# Side-chain replacements in a nanobody modelled against a DUF1508 domain-containing protein

The site on this DUF1508 domain-containing protein from Actinomycetes poses a mixed chemical problem. Methionine, phenylalanine and isoleucine side chains offer nonpolar surface, but they lie alongside exposed backbone and an acidic loop. A binder must cover the former without depriving the latter of water or hydrogen-bonding partners. All structures and binding effects described here are computed estimates that await experimental confirmation.

Target sequence: MFNFKVTPDGQGSYVVSAGTRDILIWEKTAKNRSVSNLMEAFTMQDAYSLAHAASKRQGLFTGSLSDFESQCDMEIVAEDEPDPTNPDR

Starting nanobody (VHH): QVQLQESGGGLVQAGGSLRLSCAASAAIRGLVFIGWYRQAPGKERAAAAAAFGSDLTLAADSVKGRFTISRDNAKNTVYLQMNSLKPEDTAVYYCAALVDRGGLTRYWGQGTQVTVSS

Folding the sequences together gives this model.
Amino acid sequence: MFNFKVTPDGQGSYVVSAGTRDILIWEKTAKNRSVSNLMEAFTMQDAYSLAHAASKRQGLFTGSLSDFESQCDMEIVAEDEPDPTNPDR
Amino acid sequence: QVQLQESGGGLVQAGGSLRLSCAASAAIRGLVFIGWYRQAPGKERAAAAAAFGSDLTLAADSVKGRFTISRDNAKNTVYLQMNSLKPEDTAVYYCAALVDRGGLTRYWGQGTQVTVSS
Repeated sequence: MFNFKVTPDGQGSYVVSAGTRDILIWEKTAKNRSVSNLMEAFTMQDAYSLAHAASKRQGLFTGSLSDFESQCDMEIVAEDEPDPTNPDR
Repeated sequence: QVQLQESGGGLVQAGGSLRLSCAASAAIRGLVFIGWYRQAPGKERAAAAAAFGSDLTLAADSVKGRFTISRDNAKNTVYLQMNSLKPEDTAVYYCAALVDRGGLTRYWGQGTQVTVSS
């Protein structure tokens, strides 16, 4: 799973997991998105847009990508990295 | 530092199969995803397939259904099973890991040559 930690302004954090369905929705939501480009040139902007698509489908966020970008902080949760300051999950 | 070493390339006839291996020297701390890329002569390097964690894999349309990526975490190794090989699959194949350690960094292996003859 591709995991993101999302912190909406003034709220507690949640974790959203992006699976195949979320990748498909993400690809269809905007022009010039593709699985190949995700693998070749992954950026934080791609990470935000993917986290938004997953949050929206899973009922964790309501609003546009622009709303998500302006209202939330987001971190990529690397699956094998220990977190010495926050050992959540 | 992340060190990646590819192996398993070679010469194979069209319709044949090869399995590429990508060995990491240790578990990759901060791994976002790891995958295989290829560069044919005179072309830009392009993604073939990538693994996101234990259960999400993505593949380029050109290899979908023919190439399968898998991981063996006990051996810190990623595999690319290539079936139904075509001459257009001829390329140098690179393993690469995208790692997040306070910023996104991509680490590349040295590459392994795959040549598919007709």

Numbering is sequential along each chain rather than by an antibody scheme. Initially, binder F33, Y37, A47 and A50 gather around target M39, while binder F33, L98 and L104 meet target F42. Binder V32 lies against target F2 and I76, and framework R71 forms a salt bridge with target E79. Each trial makes one replacement in the binder and is compared with the baseline, the best design up to that point.

## Trial 1: L98F

With L98F in CDR3, the binder is predicted to perform like the baseline. Phenylalanine rests against target F42 as leucine does, although binder R106 loses its hydrogen bond to the target M39 backbone. The ring brings no evident net benefit, and L98 stays.

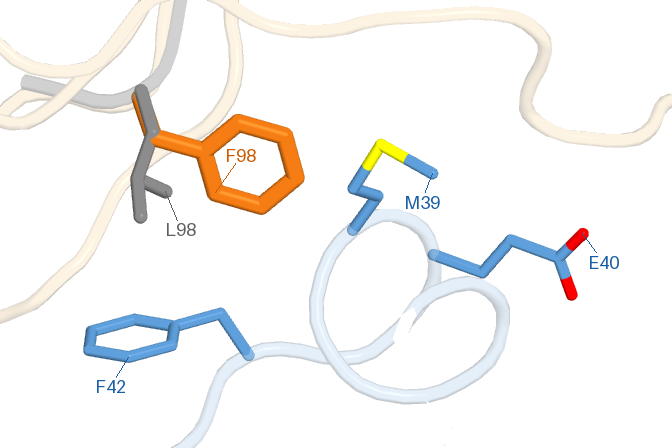
L98F near target M39, E40 and F42, with the old side chain gray, the new one orange and target residues blue. Dashes in these pictures mark polar contacts in a single prediction; a bond that most other predictions lack is treated as absent in the text.

## Trial 2: L31W

L31W in CDR1 makes modelled binding drop sharply. Leucine only grazes target A78 and E79, and with tryptophan the binder cannot be placed reliably. The bulky indole may disturb CDR1 itself.

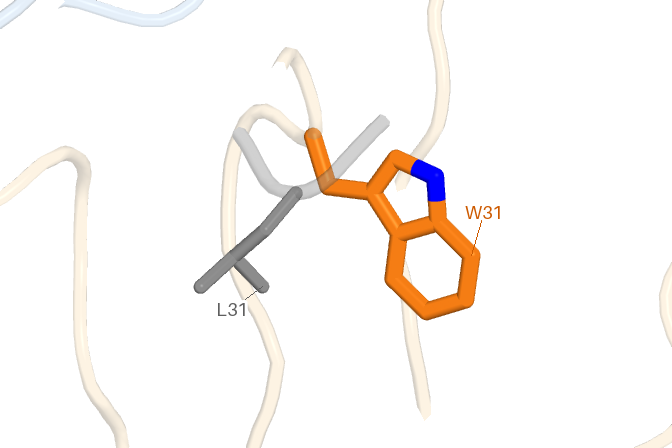
L31W, with no target residue close enough to be drawn.

## Trial 3: A50V

For A50V in CDR2, the model expects binding to fall steeply. Alanine sits against target M39, whereas the valine variant has no dependable binding position. Its added methyl groups probably crowd the space that the methionine occupies.

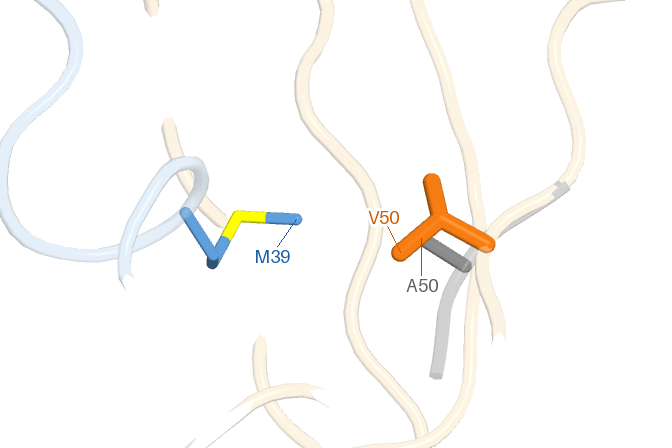
A50V beside target M39.

## Trial 4: L31I

The L31I variant is predicted to underperform the baseline. Isoleucine brushes target A78 and E79 just as leucine does, so the contacts do not explain the decline. Together with L31W, this suggests that leucine's shape suits CDR1.

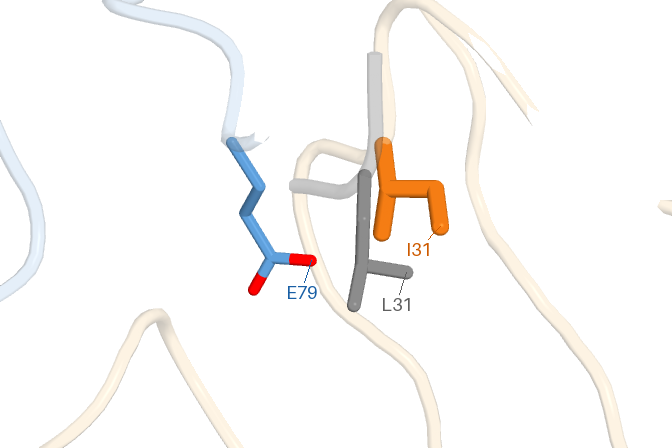
L31I beside target E79.

## Trial 5: V32W

With V32W in CDR1, computed binding drops far below the baseline. Valine fits against target F2 and I76, but tryptophan leaves the binder's placement uncertain. This hydrophobic patch probably lacks room for an indole.

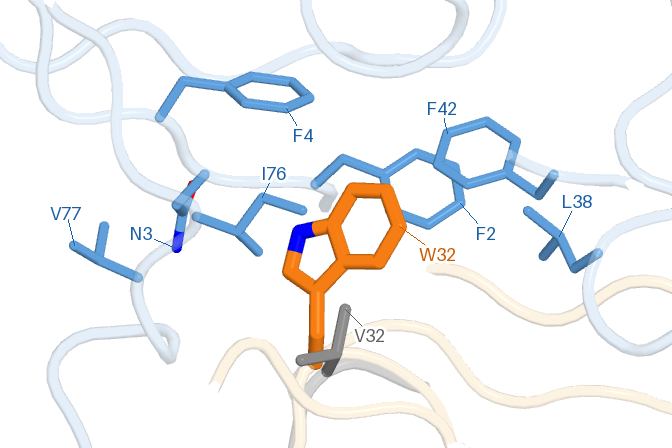
V32W among target F2, F4, L38, F42 and I76.

## Trial 6: L56I

For L56I in CDR2, the model expects a large fall in binding. Leucine lightly touches target M1, F2, A18, G19, T20 and I23, while isoleucine yields no trustworthy complex. The two are isomers, so branching next to the backbone is the likely difficulty.

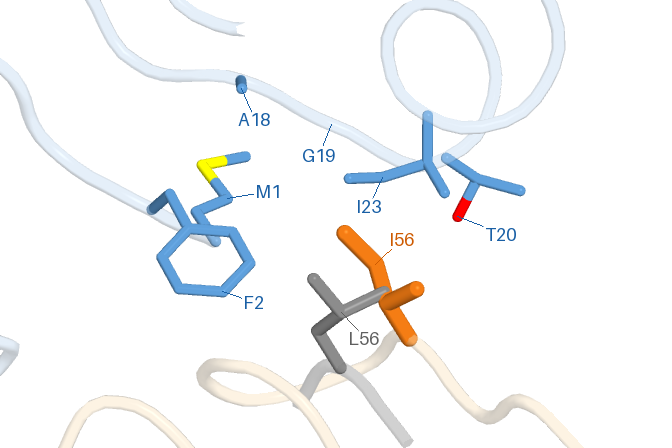
L56I near target M1, F2, A18, G19, T20 and I23.

## Trial 7: R106L

R106L in CDR3 is predicted to underperform the baseline by a wide margin. Arginine donates a hydrogen bond to the target M39 backbone. Leucine's side chain cannot, and the variant finds no reliable position, although this trial alone does not establish the missing bond as the cause.

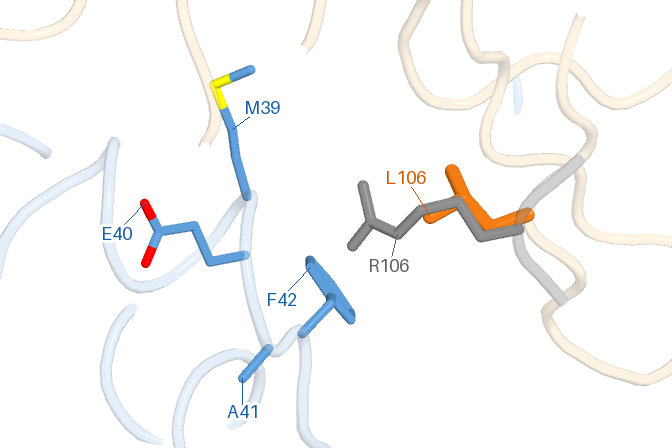
R106L near target M39, E40, A41 and F42.

## Trial 8: G30Y

G30Y in CDR1 causes a steep drop in modelled binding. Glycine skims target A78 and E81, and with tyrosine no clear arrangement emerges. The ring may collide with the acidic loop, or CDR1 may need backbone angles that favor glycine.

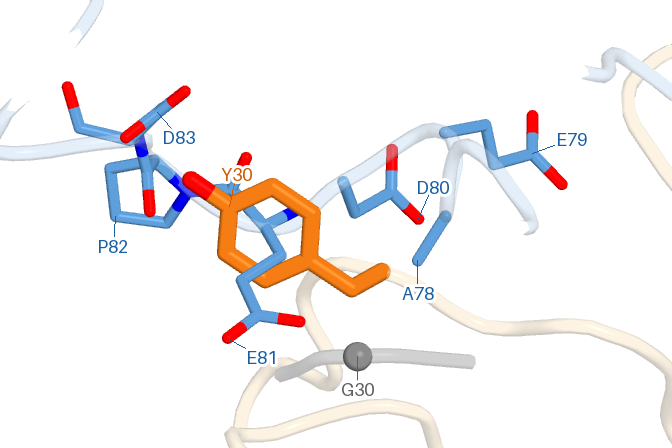
G30Y laid onto the earlier design's pose, near target A78 through D83.

## Trial 9: D100Y

For D100Y in CDR3, the model expects binding to fall. Aspartate makes only glancing contact with target I76 and E81, whereas tyrosine presses against target M44 and I76. However, binder F33 loses contact with target F42, which suggests that the new packing comes at the expense of the central fit.

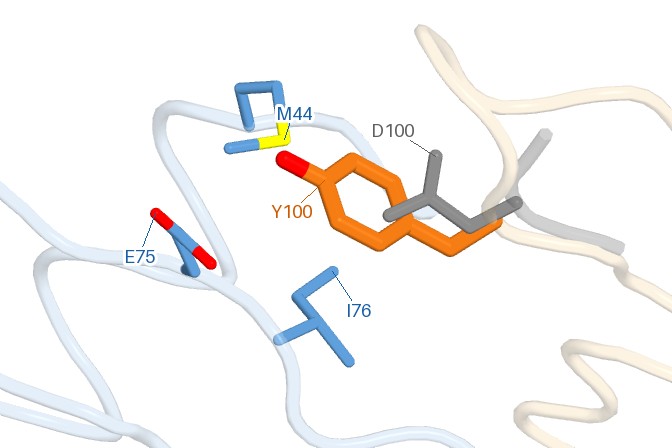
D100Y near target M44, E75 and I76.

## Trial 10: I28L

The I28L variant, altered in CDR1, is predicted to fare much worse than the baseline. Isoleucine scarcely reaches target D80, yet leucine leaves the complex poorly defined. So slight a contact does not explain the loss, and a role in shaping CDR1 is possible.

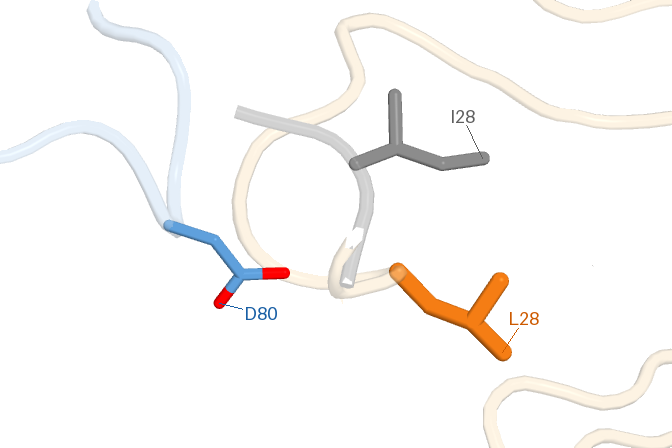
I28L laid onto the earlier design's pose, beside target D80.

## Trial 11: D100L

With D100L, modelled binding holds steady. Leucine reaches target M44, M74 and I76, and the binder shifts. Binder V32 exchanges target F2 and I76 for F42, binder F52 gains target L38, and binder S54 forms a backbone hydrogen bond with target M1. As with D100Y, binder F33 loses target F42. Gains and losses appear to cancel, and D100 stays.

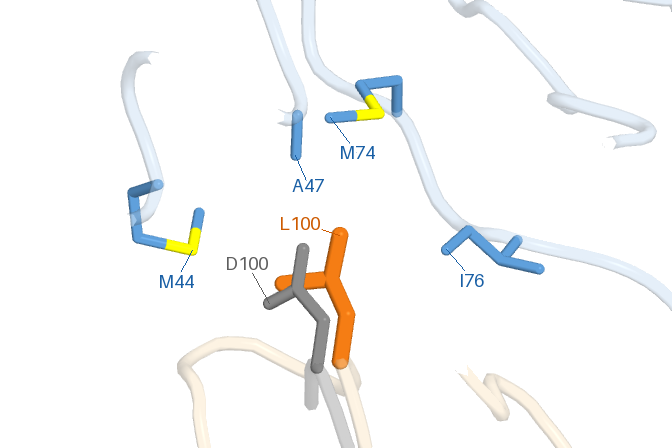
D100L near target M44, A47, M74 and I76, with the old binder laid onto the new pose.

## Trial 12: R106W

For R106W, the model expects binding to rise. Arginine's hydrogen bond to the target M39 backbone disappears, and tryptophan only lightly touches target M39, E40 and F42. That bond is therefore dispensable, but the sparse contacts do not explain the gain. The broad ring may shelter the interface edge or support CDR3 in a way that leucine cannot. R106W enters the baseline.

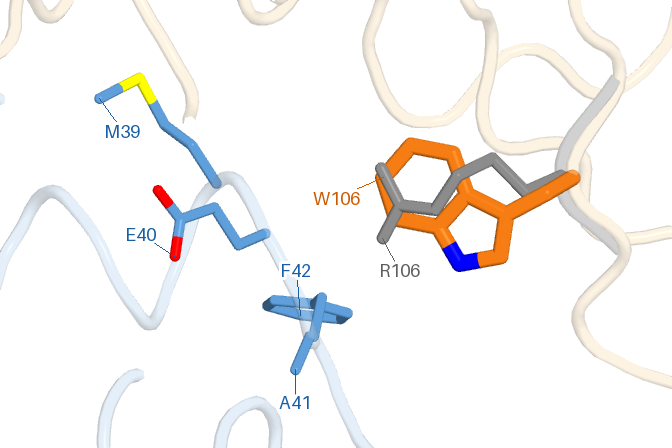
R106W near target M39, E40, A41 and F42.

## Trial 13: G53D

Adding G53D in CDR2 is predicted to leave the binder far behind the new baseline. The glycine backbone donates a hydrogen bond to target E79, while the aspartate variant cannot be positioned with confidence. A carboxylate here would plausibly repel that glutamate and could also strain the turn.

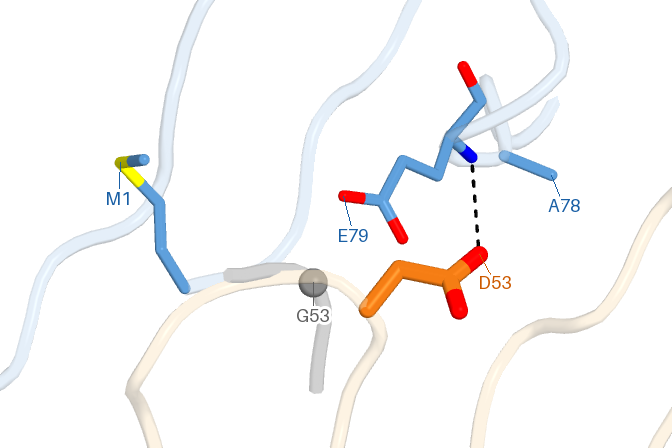
G53D near target M1, A78 and E79.

## Trial 14: F33G

With F33G in CDR1, computed binding drops sharply. Phenylalanine covers target M39 and F42, and without it no dependable complex forms in the model. Removing the side chain probably leaves a hydrophobic cavity and loosens the backbone.

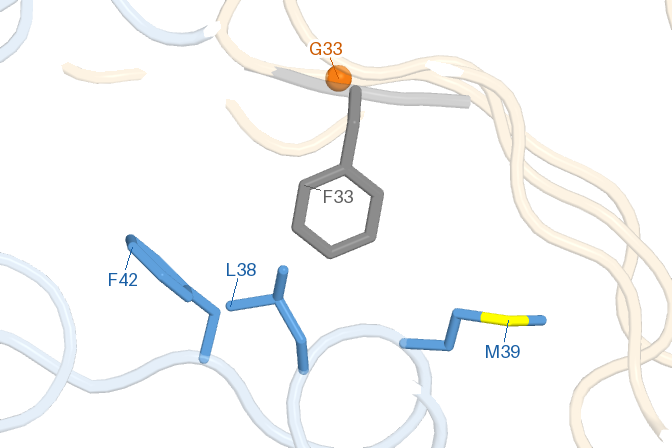
F33G near target L38, M39 and F42.

## Trial 15: L104W

For L104W in CDR3, the model expects binding to fall substantially. In the current baseline, leucine lies against target T43 and M44. Tryptophan keeps these and adds target F42, A47 and I76, but binder F33 loses target M39. As with D100Y, a large ring seems to gain peripheral surface while unsettling the center.

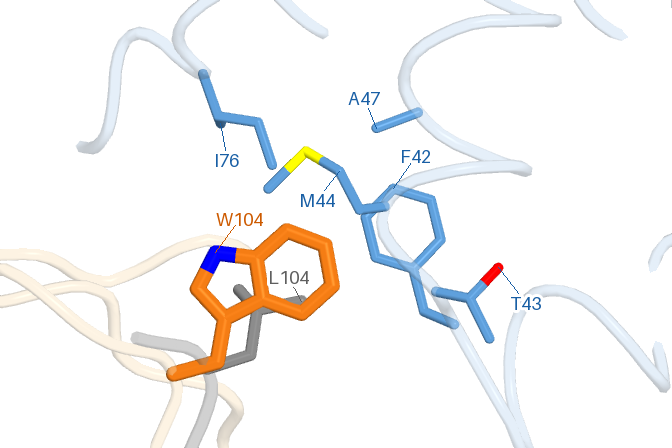
L104W among target F42, T43, M44, A47 and I76.

## Trial 16: G30Q

The G30Q variant is predicted to underperform the baseline severely. Glycine here shares a backbone-to-backbone hydrogen bond with target E79, and glutamine leaves the binder's position unresolved. Since a flexible polar chain fares as poorly as tyrosine, this close approach may leave little room for a side chain.

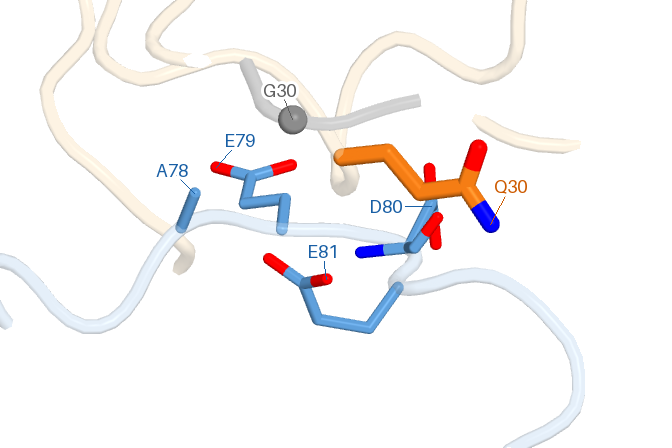
G30Q laid onto the earlier design's pose, near target A78, E79, D80 and E81.

## Trial 17: W106M

W106M produces a large drop in modelled binding. Methionine makes no persistent target contact, forfeiting tryptophan's light touch on target M39, E40 and F42. Binder L56 gains target M1, but binder A47 loses its packing against target E40. Together with R106L, this suggests that hydrophobicity alone is insufficient, and that the reach or flat end shared by arginine and tryptophan matters.

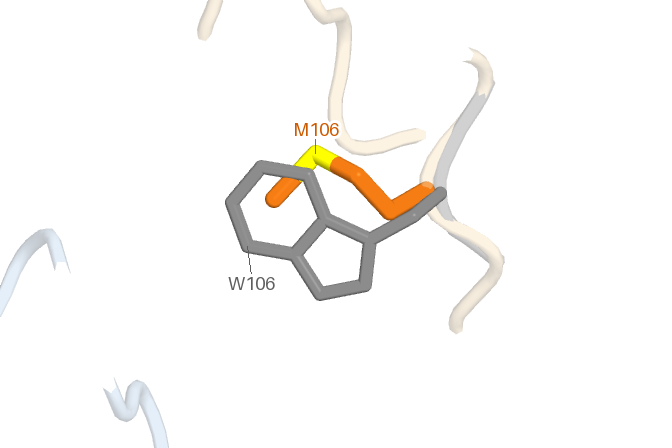
W106M with the old binder laid onto the new pose and no target residue close enough to be drawn.

## Trial 18: F33I

For F33I, the model expects binding to rise. Isoleucine keeps target F42 but gives up M39. Binder F52 gains target L38 and F42, and binder S54 gains a backbone hydrogen bond to target M1, while binder L31 loses its packing against target E79. The smaller side chain may let CDR2 settle closer while still filling space that glycine leaves empty. F33I joins R106W in the baseline.

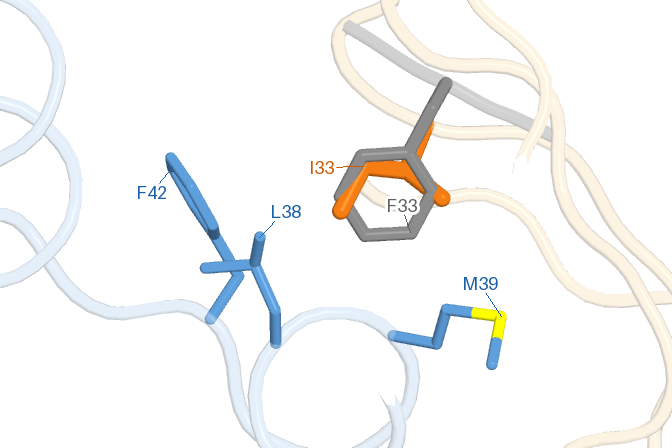
F33I near target L38, M39 and F42.

## Trial 19: I33V

The I33V variant is predicted to perform like the baseline. Valine lacks isoleucine's steady contact with target F42, so that contact seems less important than having a compact, branched side chain here. I33 stays.

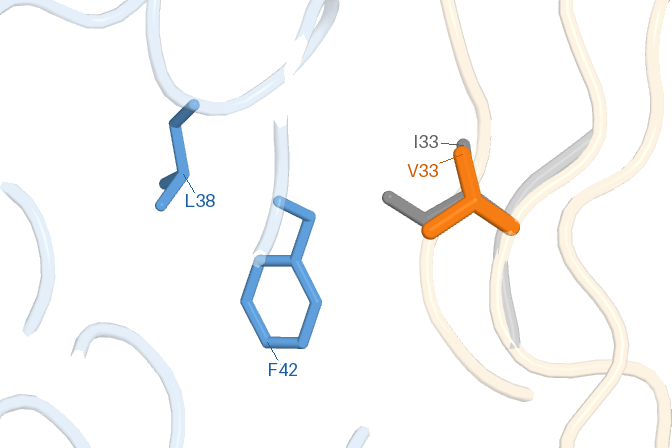
I33V near target L38 and F42.

## Final design: F33I+R106W

The best design overall carries F33I+R106W. Its predicted binding is far better than that of the starting nanobody, although confidence in the modelled interface is only moderate.

Final sequence: QVQLQESGGGLVQAGGSLRLSCAASAAIRGLVIIGWYRQAPGKERAAAAAAFGSDLTLAADSVKGRFTISRDNAKNTVYLQMNSLKPEDTAVYYCAALVDRGGLTWYWGQGTQVTVSS

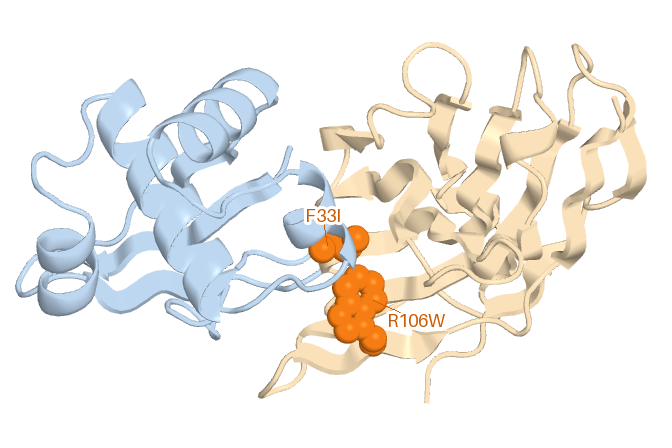
The whole final complex, with the target pale blue, the binder pale orange and the side chains that differ from the start as orange spheres.

## What this target wants from a binder

The predictions favor closely fitted nonpolar side chains around target F2, M39 and F42. Binder Y37, A47, A50, F52 and L58 surround M39, with small alanine preferred to valine at position 50. Binder I33, F52, L98 and L104 cover F42, while V32, F52 and L56 meet F2. Position 33 does best with isoleucine or valine, position 98 accepts leucine or phenylalanine, and position 106 prefers tryptophan despite its slight contact.

Polar anchors complete the modelled interface: binder Y37 bonds to the target M39 backbone, binder A47 through its backbone to target E40, binder S54 and D55 to the target M1 backbone, and binder R71 to target E79. Near the acidic loop, the predictions favor keeping glycine at binder positions 30 and 53.

They disfavor tryptophan at binder positions 31, 32 and 104, tyrosine at 100, glycine at 33, and leucine or methionine at 106. Even exchanging leucine and isoleucine at 28, 31 or 56 lowers predicted binding, so neither a conservative replacement nor a lightly contacting position can be assumed harmless.